Recognition of a diguanylate cyclase by a helical minibinder

A tyrosine on a strand is the landmark of the surface considered here, which also takes in charged loops and a helix bearing both aliphatic and acidic side chains. The target is a diguanylate cyclase from an unclassified member of candidate division Zixibacteria, and the binder is a 64-residue protein with three helices.

Target sequence: MLCYRSQRDIGANPSSGLPGAAAIEADVDRRVKTSEDFAVCYVDLDNFKAYNDYYGYIYGDKVIRMTATIIRDTVLDLVQDGFIGHIGGDDFVFNVPSLKSVLVSESIIDTFDKMIVAKYNDSDIKRGFIEVANRAGYAERFPIMTISIAIFPNRKVRFTHLGEISHMMADLKKYTKSYPGSNYRVERRAKY

Starting binder sequence: MSKESIENIVETAVYFAEGRSEEELKELLELFKKKLEFYEKRGEKYKASVYRKAVEAIEEEMKK

Backbone model:
Amino acid sequence: MLCYRSQRDIGANPSSGLPGAAAIEADVDRRVKTSEDFAVCYVDLDNFKAYNDYYGYIYGDKVIRMTATIIRDTVLDLVQDGFIGHIGGDDFVFNVPSLKSVLVSESIIDTFDKMIVAKYNDSDIKRGFIEVANRAGYAERFPIMTISIAIFPNRKVRFTHLGEISHMMADLKKYTKSYPGSNYRVERRAKY
Amino acid sequence: MSKESIENIVETAVYFAEGRSEEELKELLELFKKKLEFYEKRGEKYKASVYRKAVEAIEEEMKK
């Protein structure tokens, strides 16, 4: 392990203590420079805004901290040279060997789905949704929060830096989030 | 984990198996066999069938 690669205070996200966007980019650059067979994995929470609108930001922050802990502990438990970062809000990244990306993602999803239940009142869980007023003032139903993971392997089609895949990240995240429940997707197409 | 993620597992196994060394394929196979055994013991027939197909796909790649 490279000790100097531990969390850097100036780049750390104050909500989670995880390295921020600059550190994420540096880790990707390091792995590209050393020709590693790795994947960049983007994580976000489905319906997190609705949760905040309903329960308030203090409870939303507790969900963010829980999510950060789940990702960090899972990656550190399963991967020797893994990296975890927090872009902001409900957006996280982890970098792991490509072969482990699915198993890490499955473990994160399983743990999140079990633990998120405790972040809702019993009645809301039993009902299966919360209601939040939309911008028009009408009640809109939002399901219990789920987690979405977009996986970008740097294995068969090699990107040289994070910016090359930024547009595809939005598309894959949108596609992944269009399905009900917690989900992950691997970008398998040669479009980098 | 969603139904769509489960159904995507075979395609993911094929994707990661292509072009791998024999040593890497054995490692990948072991990981997927453990998941297959896990779901078989729990009686989760659909998930087990998906992982069984994934194991078969990795084994087919090993024959190349």
């Amino acid at each position: 392990m490279l000790c100097y690669r531990s969390q850097r205070d100036i780049g750390a996200n104050p909500s989670s203590g995880l390295p921020g966007a600059a550190a994420i980019e540096a880790d990707v650059d390091r792995r590209v420079k050393t020709s590693e067979d790795f994947a960049v994995c983007y994580v976000d929470l489905d319906n997190f805004k609705a949760y905040n609108d309903y329960y308030g930001y203090i409870y939303g922050d507790k969900v963010i901290r829980m999510t950060a802990t789940i990702i960090r502990d899972t990656v550190l438990d399963l991967v020797q040279d893994g990296f975890i970062g927090h872009i902001g809000g409900d957006d996280f990244v982890f970098n792991v060997p490509s072969l482990k990306s699915v198993l890490v993602s499955e473990s994160i999803i399983d743990t999140f789905d079990k633990m998120i239940v405790a972040k809702y009142n019993d009645s809301d869980i039993k009902r299966g949704f919360i209601e939040v007023a939309n911008r028009a003032g009408y009640a809109e139903r939002f399901p219990i929060m789920t987690i979405s993971i977009a996986i970008f392997p740097n294995r068969k089609v090699r990107f040289t830096h994070l910016g090359e895949i930024s547009h595809m990240m939005a598309d894959l995240k949108k596609y992944t989030k269009s399905y009900p429940g917690s989900n992950y997707r691997v970008e398998r197409r040669a479009k980098y | 984990m969603s139904k769509e993620s489960i159904e995507n597992i075979v395609e993911t196994a094929v994707y990661f198996a292509e072009g791998r060394s024999e040593e890497e394929l054995k490692e990948l196979l072991e990981l997927f066999k453990k998941k297959l055994e896990f779901y078989e013991k729990r009686g989760e027939k659909y998930k087990a069938s998906v992982y069984r197909k994934a194991v078969e796909a990795i084994e087919e790649e090993m024959k190349k």

All structures are computed, and the effect of each edit is inferred from prediction rather than measured. Each mutant is made from the best design so far, called the reference, and compared with it. The first reference is the starting binder, which cannot be placed on the target with confidence.

1. Mutant L31A leaves predicted binding about the same. The edit trims a leucine on binder helix 2 to a methyl group. Neither version settles into a reliable position on the target, so there are no contacts to compare, and the reference keeps L31.

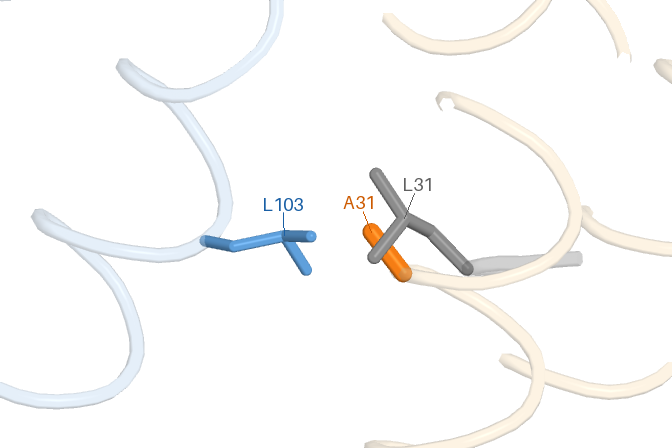
The L31A edit near target L103, with the old side chain in gray, the new one in orange and the target in blue. Dashes in these pictures mark polar contacts in a single prediction; the text counts only contacts that most of the models share.

2. Modelling S2D suggests essentially unchanged binding. Aspartate brings a negative charge to the binder's N-terminal loop but finds no lasting partner on the target. The starting binder remains the reference.

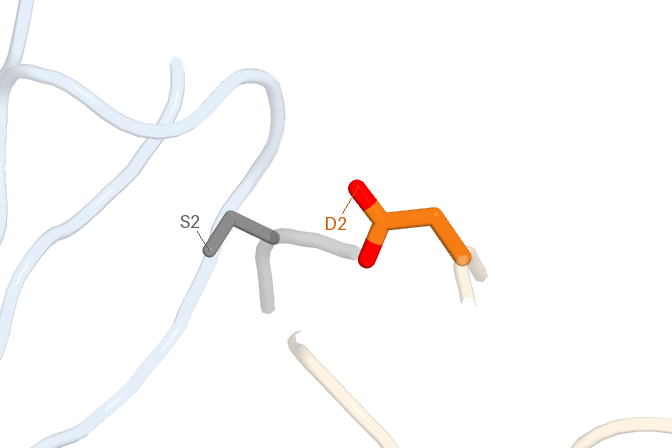
The S2D edit, with the old binder laid onto the new pose and no target residue near enough to draw.

3. Relative to the reference, S5T makes the predicted interaction far stronger. The binder now has a defined position, in which T5 on helix 1 hydrogen-bonds to the backbone of target Y184 and rests against that residue. Threonine keeps the hydroxyl of serine and adds a methyl group, which plausibly lets one small side chain supply both a polar anchor and a nonpolar contact. S5T is carried forward.

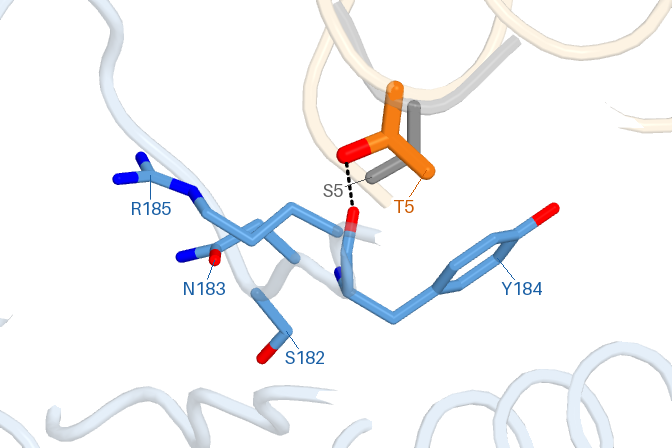
The S5T edit with target S182, N183, Y184 and R185.

4. For the R42K mutant, binding is expected to stay much as it is. Arginine at this position on helix 2 lies close to target K114, and lysine does too. The swap leaves two positive charges side by side, which may be why it matters so little. The reference keeps R42.

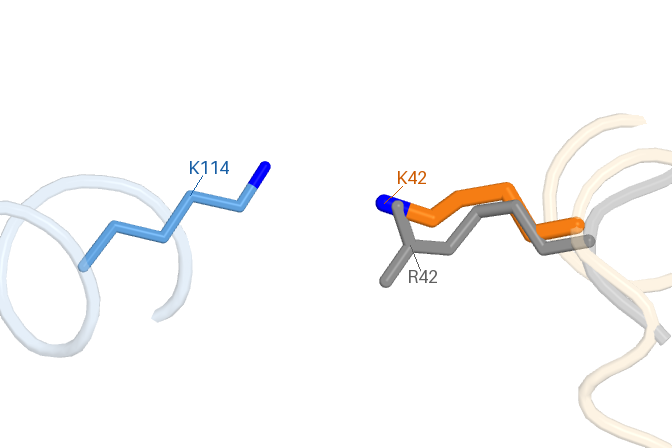
The R42K edit with target K114.

5. Mutant K35R shows greatly enhanced predicted binding. On helix 2, both lysine and arginine lie against target L103 and E106 and form salt bridges with target E106 and D110. The one added contact is between binder F38 and target D110. The broad, flat guanidinium group may span the two carboxylates better than a single amine, although the unchanged partners do not by themselves explain so large a gain. K35R joins S5T in the reference.

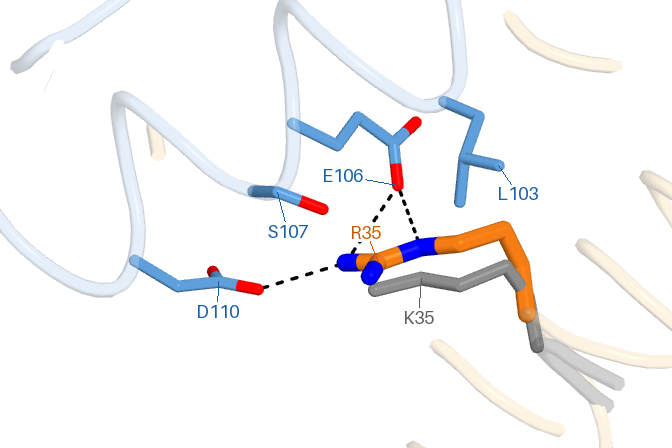
The K35R edit with target L103, E106, S107 and D110.

6. Modelling L31S suggests poorer binding. In the reference, binder L31 leans on target K100. Serine touches target L103 instead, and binder F16 picks up a contact with target L99. A small polar side chain probably covers this largely aliphatic stretch of the target helix less well than leucine, and the edit is dropped.

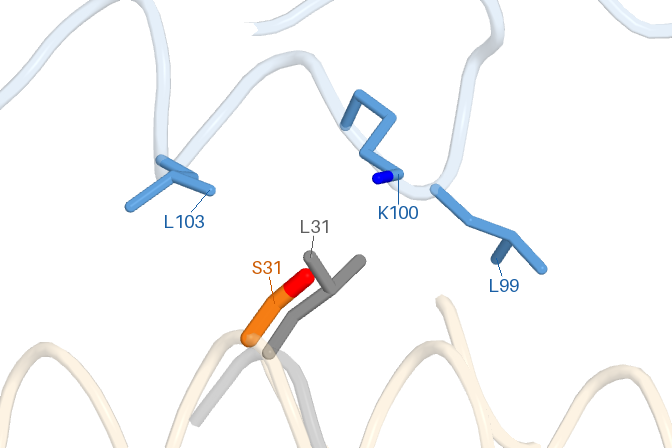
The L31S edit with target L99, K100 and L103.

7. Compared with the reference, K34I makes the predicted interaction far weaker. K34 on helix 2 has no consistent contact with the target, yet with isoleucine there the binder can no longer be placed reliably. The contacts offer no explanation. Replacing a flexible, charged residue with a β-branched hydrophobic one may disturb the binder's own helix. K34 stays.

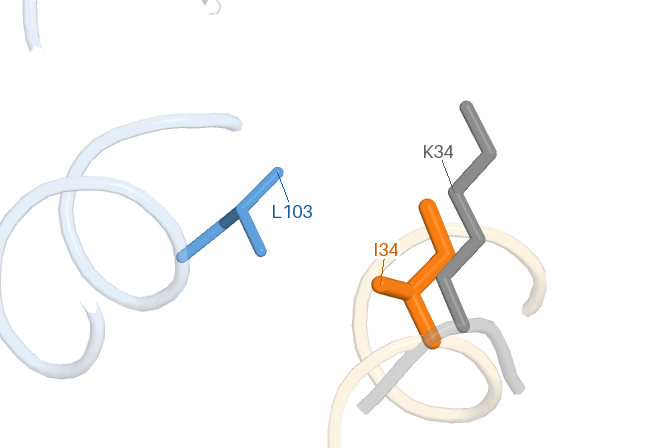
The K34I edit with target L103.

8. For the E24M mutant, binding is predicted to deteriorate sharply. E24 on helix 2 touches target L99 and sits near the like charge of target D37. Methionine removes that apparent repulsion, but the complex loses its defined arrangement. The glutamate may help balance nearby positive charges, such as binder R20 and target R155, so a like-charge pair need not be a defect. E24 is retained.

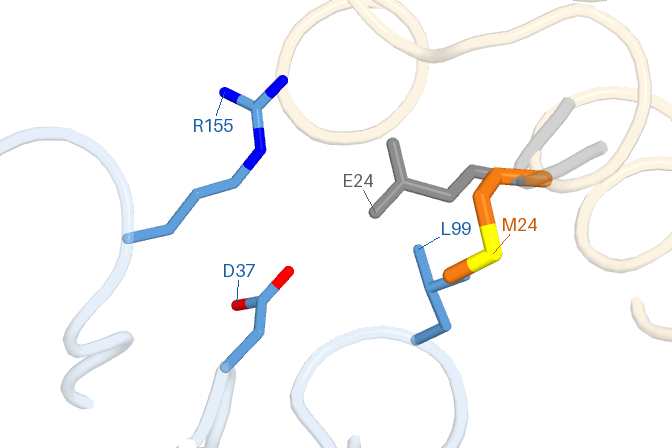
The E24M edit with target D37, L99 and R155.

9. Mutant E18R has diminished predicted binding. E18, in the loop after binder helix 1, forms a salt bridge with target K156, whereas arginine only grazes that lysine. Binder M1 and S2 also lose their hold on target Y184, G181 and S182. New contacts from binder T12, F32 and R35 to target V102, L103 and S107, respectively, do not compensate. Charge reversal is the likeliest cause, and E18 stays.

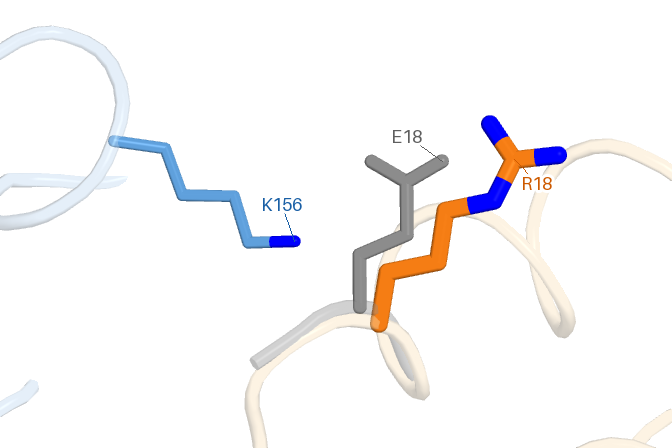
The E18R edit with target K156.

10. Modelling S2Q suggests much poorer binding. Binder S2 fits against target G181 and shares a backbone-to-backbone hydrogen bond with target S182, while glutamine makes no stable contact. Binder M1 comes away from target E106 and Y184, and binder T5 loses its hydrogen bond to the Y184 backbone. Binder N8 takes over that bond and touches target R185, and binder T12 meets target V186. The longer side chain seems to fit poorly against the target loop, shifting helix 1 along the strand. S2D was perhaps harmless because that earlier binder had no settled fit to lose. S2 is kept.

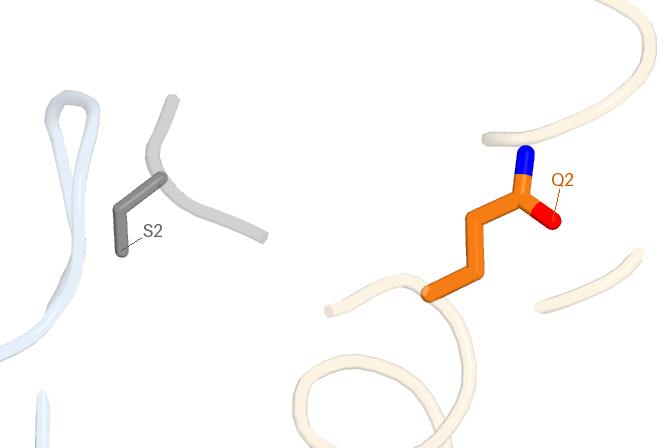
The S2Q edit, with the old binder laid onto the new pose and no target residue within drawing range.

11. Relative to the reference, L31F makes the predicted interaction neither stronger nor weaker. The ring trades leucine's contact with target K100 for target V102, L103 and E106. Binder M1, R20 and E27 gain contacts with target I109, S98 and K100, respectively, while binder R35, F38 and Y39 lose theirs with target L103, D110 and E106. Gains and losses appear to cancel. Taken with L31S, this suggests that the position prefers nonpolar bulk once the binder is docked. The reference keeps L31.

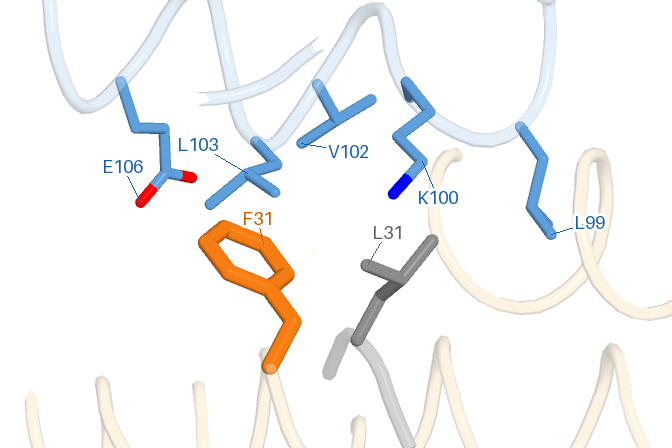
The L31F edit with target L99, K100, V102, L103 and E106.

12. For the E4R mutant, computed binding persists about unchanged. Both side chains reach from helix 1 to lie against target Y179, and arginine adds hydrogen bonds to target Y175 and Y179. Such bonds may gain little when they replace bonds to water and restrain a flexible side chain. The edit is not adopted.

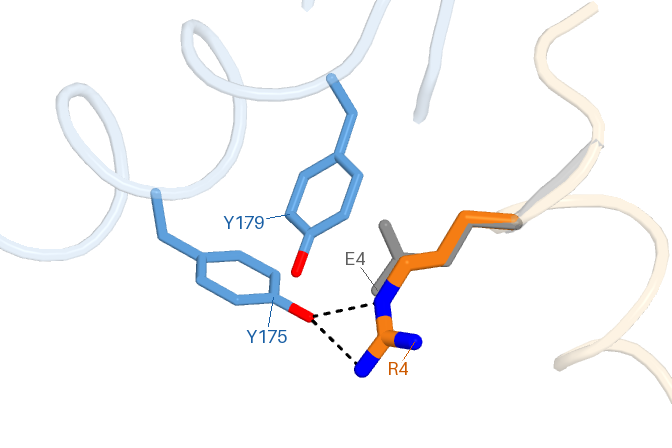
The E4R edit with target Y175 and Y179.

13. Mutant R20Y shows greatly diminished predicted binding. R20, in the loop between binder helices 1 and 2, forms a salt bridge with target D37 and lies against target L99 and R155, despite the latter's like charge. Tyrosine touches all three but offers D37 a neutral hydrogen bond in place of the ion pair. Binder M1 and S2 also lose contacts, while binder N8 and T12 gain them along the target strand, much as with S2Q. The salt bridge may help hold the whole binder in register, and R20 stays.

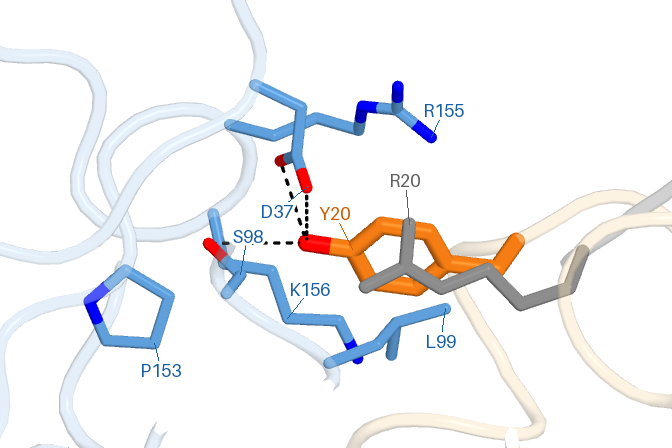
The R20Y edit with target D37, S98, L99, P153, R155 and K156.

14. Modelling R20D suggests much poorer binding. Aspartate forms a salt bridge with target R155 but gives up target D37 and L99. Binder E18 loses its bridge to target K156, and binder S2 leaves target G181. New contacts from binder N8 and F16 do not make up the difference. Arginine's reach and its pairing with D37 seem to matter more than complementing R155, and the reference is unchanged.

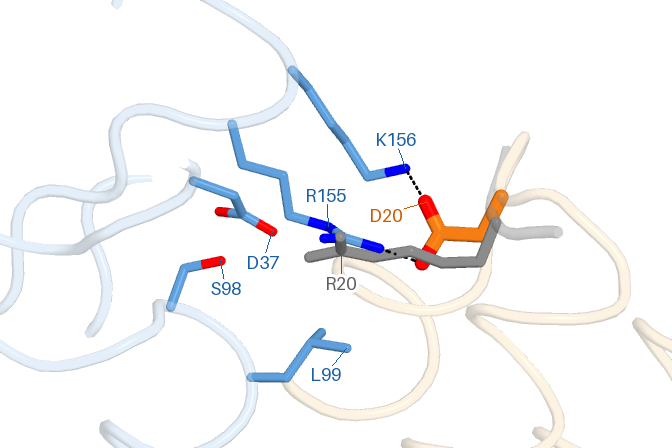
The R20D edit with target D37, S98, L99, R155 and K156.

15. Compared with the reference, K47V makes the predicted interaction stronger. Neither residue at this position on helix 3 is in steady contact with the target, and the only new contact is between binder M1 and target I109. The benefit is presumably indirect, and the contacts do not reveal how it arises. K47V is carried forward with S5T/K35R.

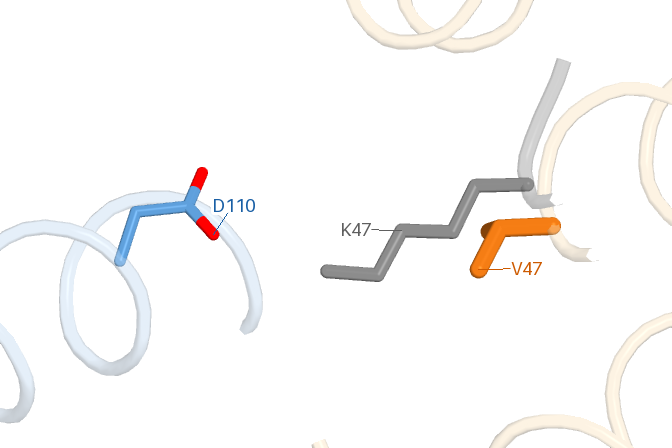
The K47V edit with target D110.

16. For the R20Y mutant, now made in the reference containing V47, binding is predicted to deteriorate sharply. Tyrosine again touches target D37, L99 and R155 and replaces the D37 salt bridge with a hydrogen bond. This time binder E18 loses its bridge to target K156, and binder R35 and F38 lose their salt bridge and packing with target D110. The distant losses differ between the two backgrounds, which points to the missing ion pair with D37 as the common cause. R20 is retained.

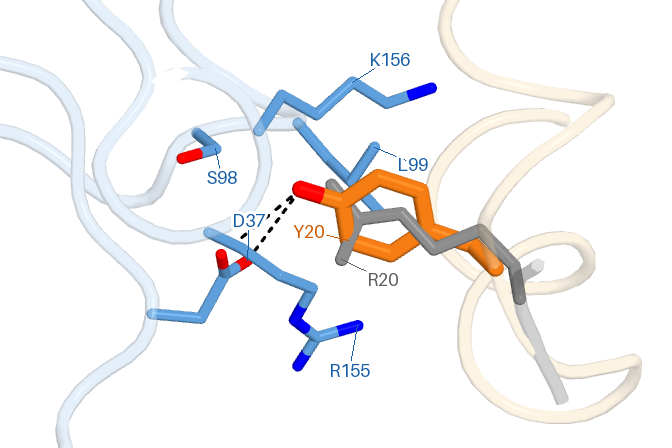
The R20Y edit with target D37, S98, L99, R155 and K156.

The best design is S5T/K35R/K47V, which has a confidently modelled interface and is predicted to bind far better than the starting binder.

Final binder sequence: MSKETIENIVETAVYFAEGRSEEELKELLELFKKRLEFYEKRGEKYVASVYRKAVEAIEEEMKK

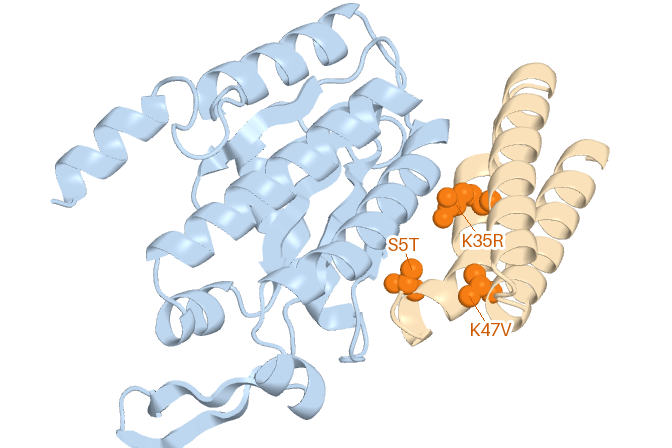
The whole final complex, with the target in pale blue, the binder in pale orange and the side chains that differ from the start as orange spheres.

Against this target, the predictions favor threonine at binder position 5, to pack and hydrogen-bond at target Y184, and serine at position 2, close against target G181 and S182. On helix 2 they favor arginine at 35 across target E106 and D110, with leucine or phenylalanine at 31. In the binder loop they favor glutamate at 18 for target K156 and arginine at 20 for target D37. Valine at binder position 47 is preferred to lysine despite making no steady contact.

Several untested binder residues also carry the modelled interface. Y15 and F16 cover the nonpolar patch around target P153 and V186, E11 pairs with target R188, and Y39 and Y51 hydrogen-bond to target E106.

In the binder, the predictions disfavor charge reversal at 18 or 20, tyrosine at 20, glutamine at 2 and serine at 31. They also disfavor the hydrophobic edits E24M and K34I, even though the charged residues these replace form no salt bridge with the target.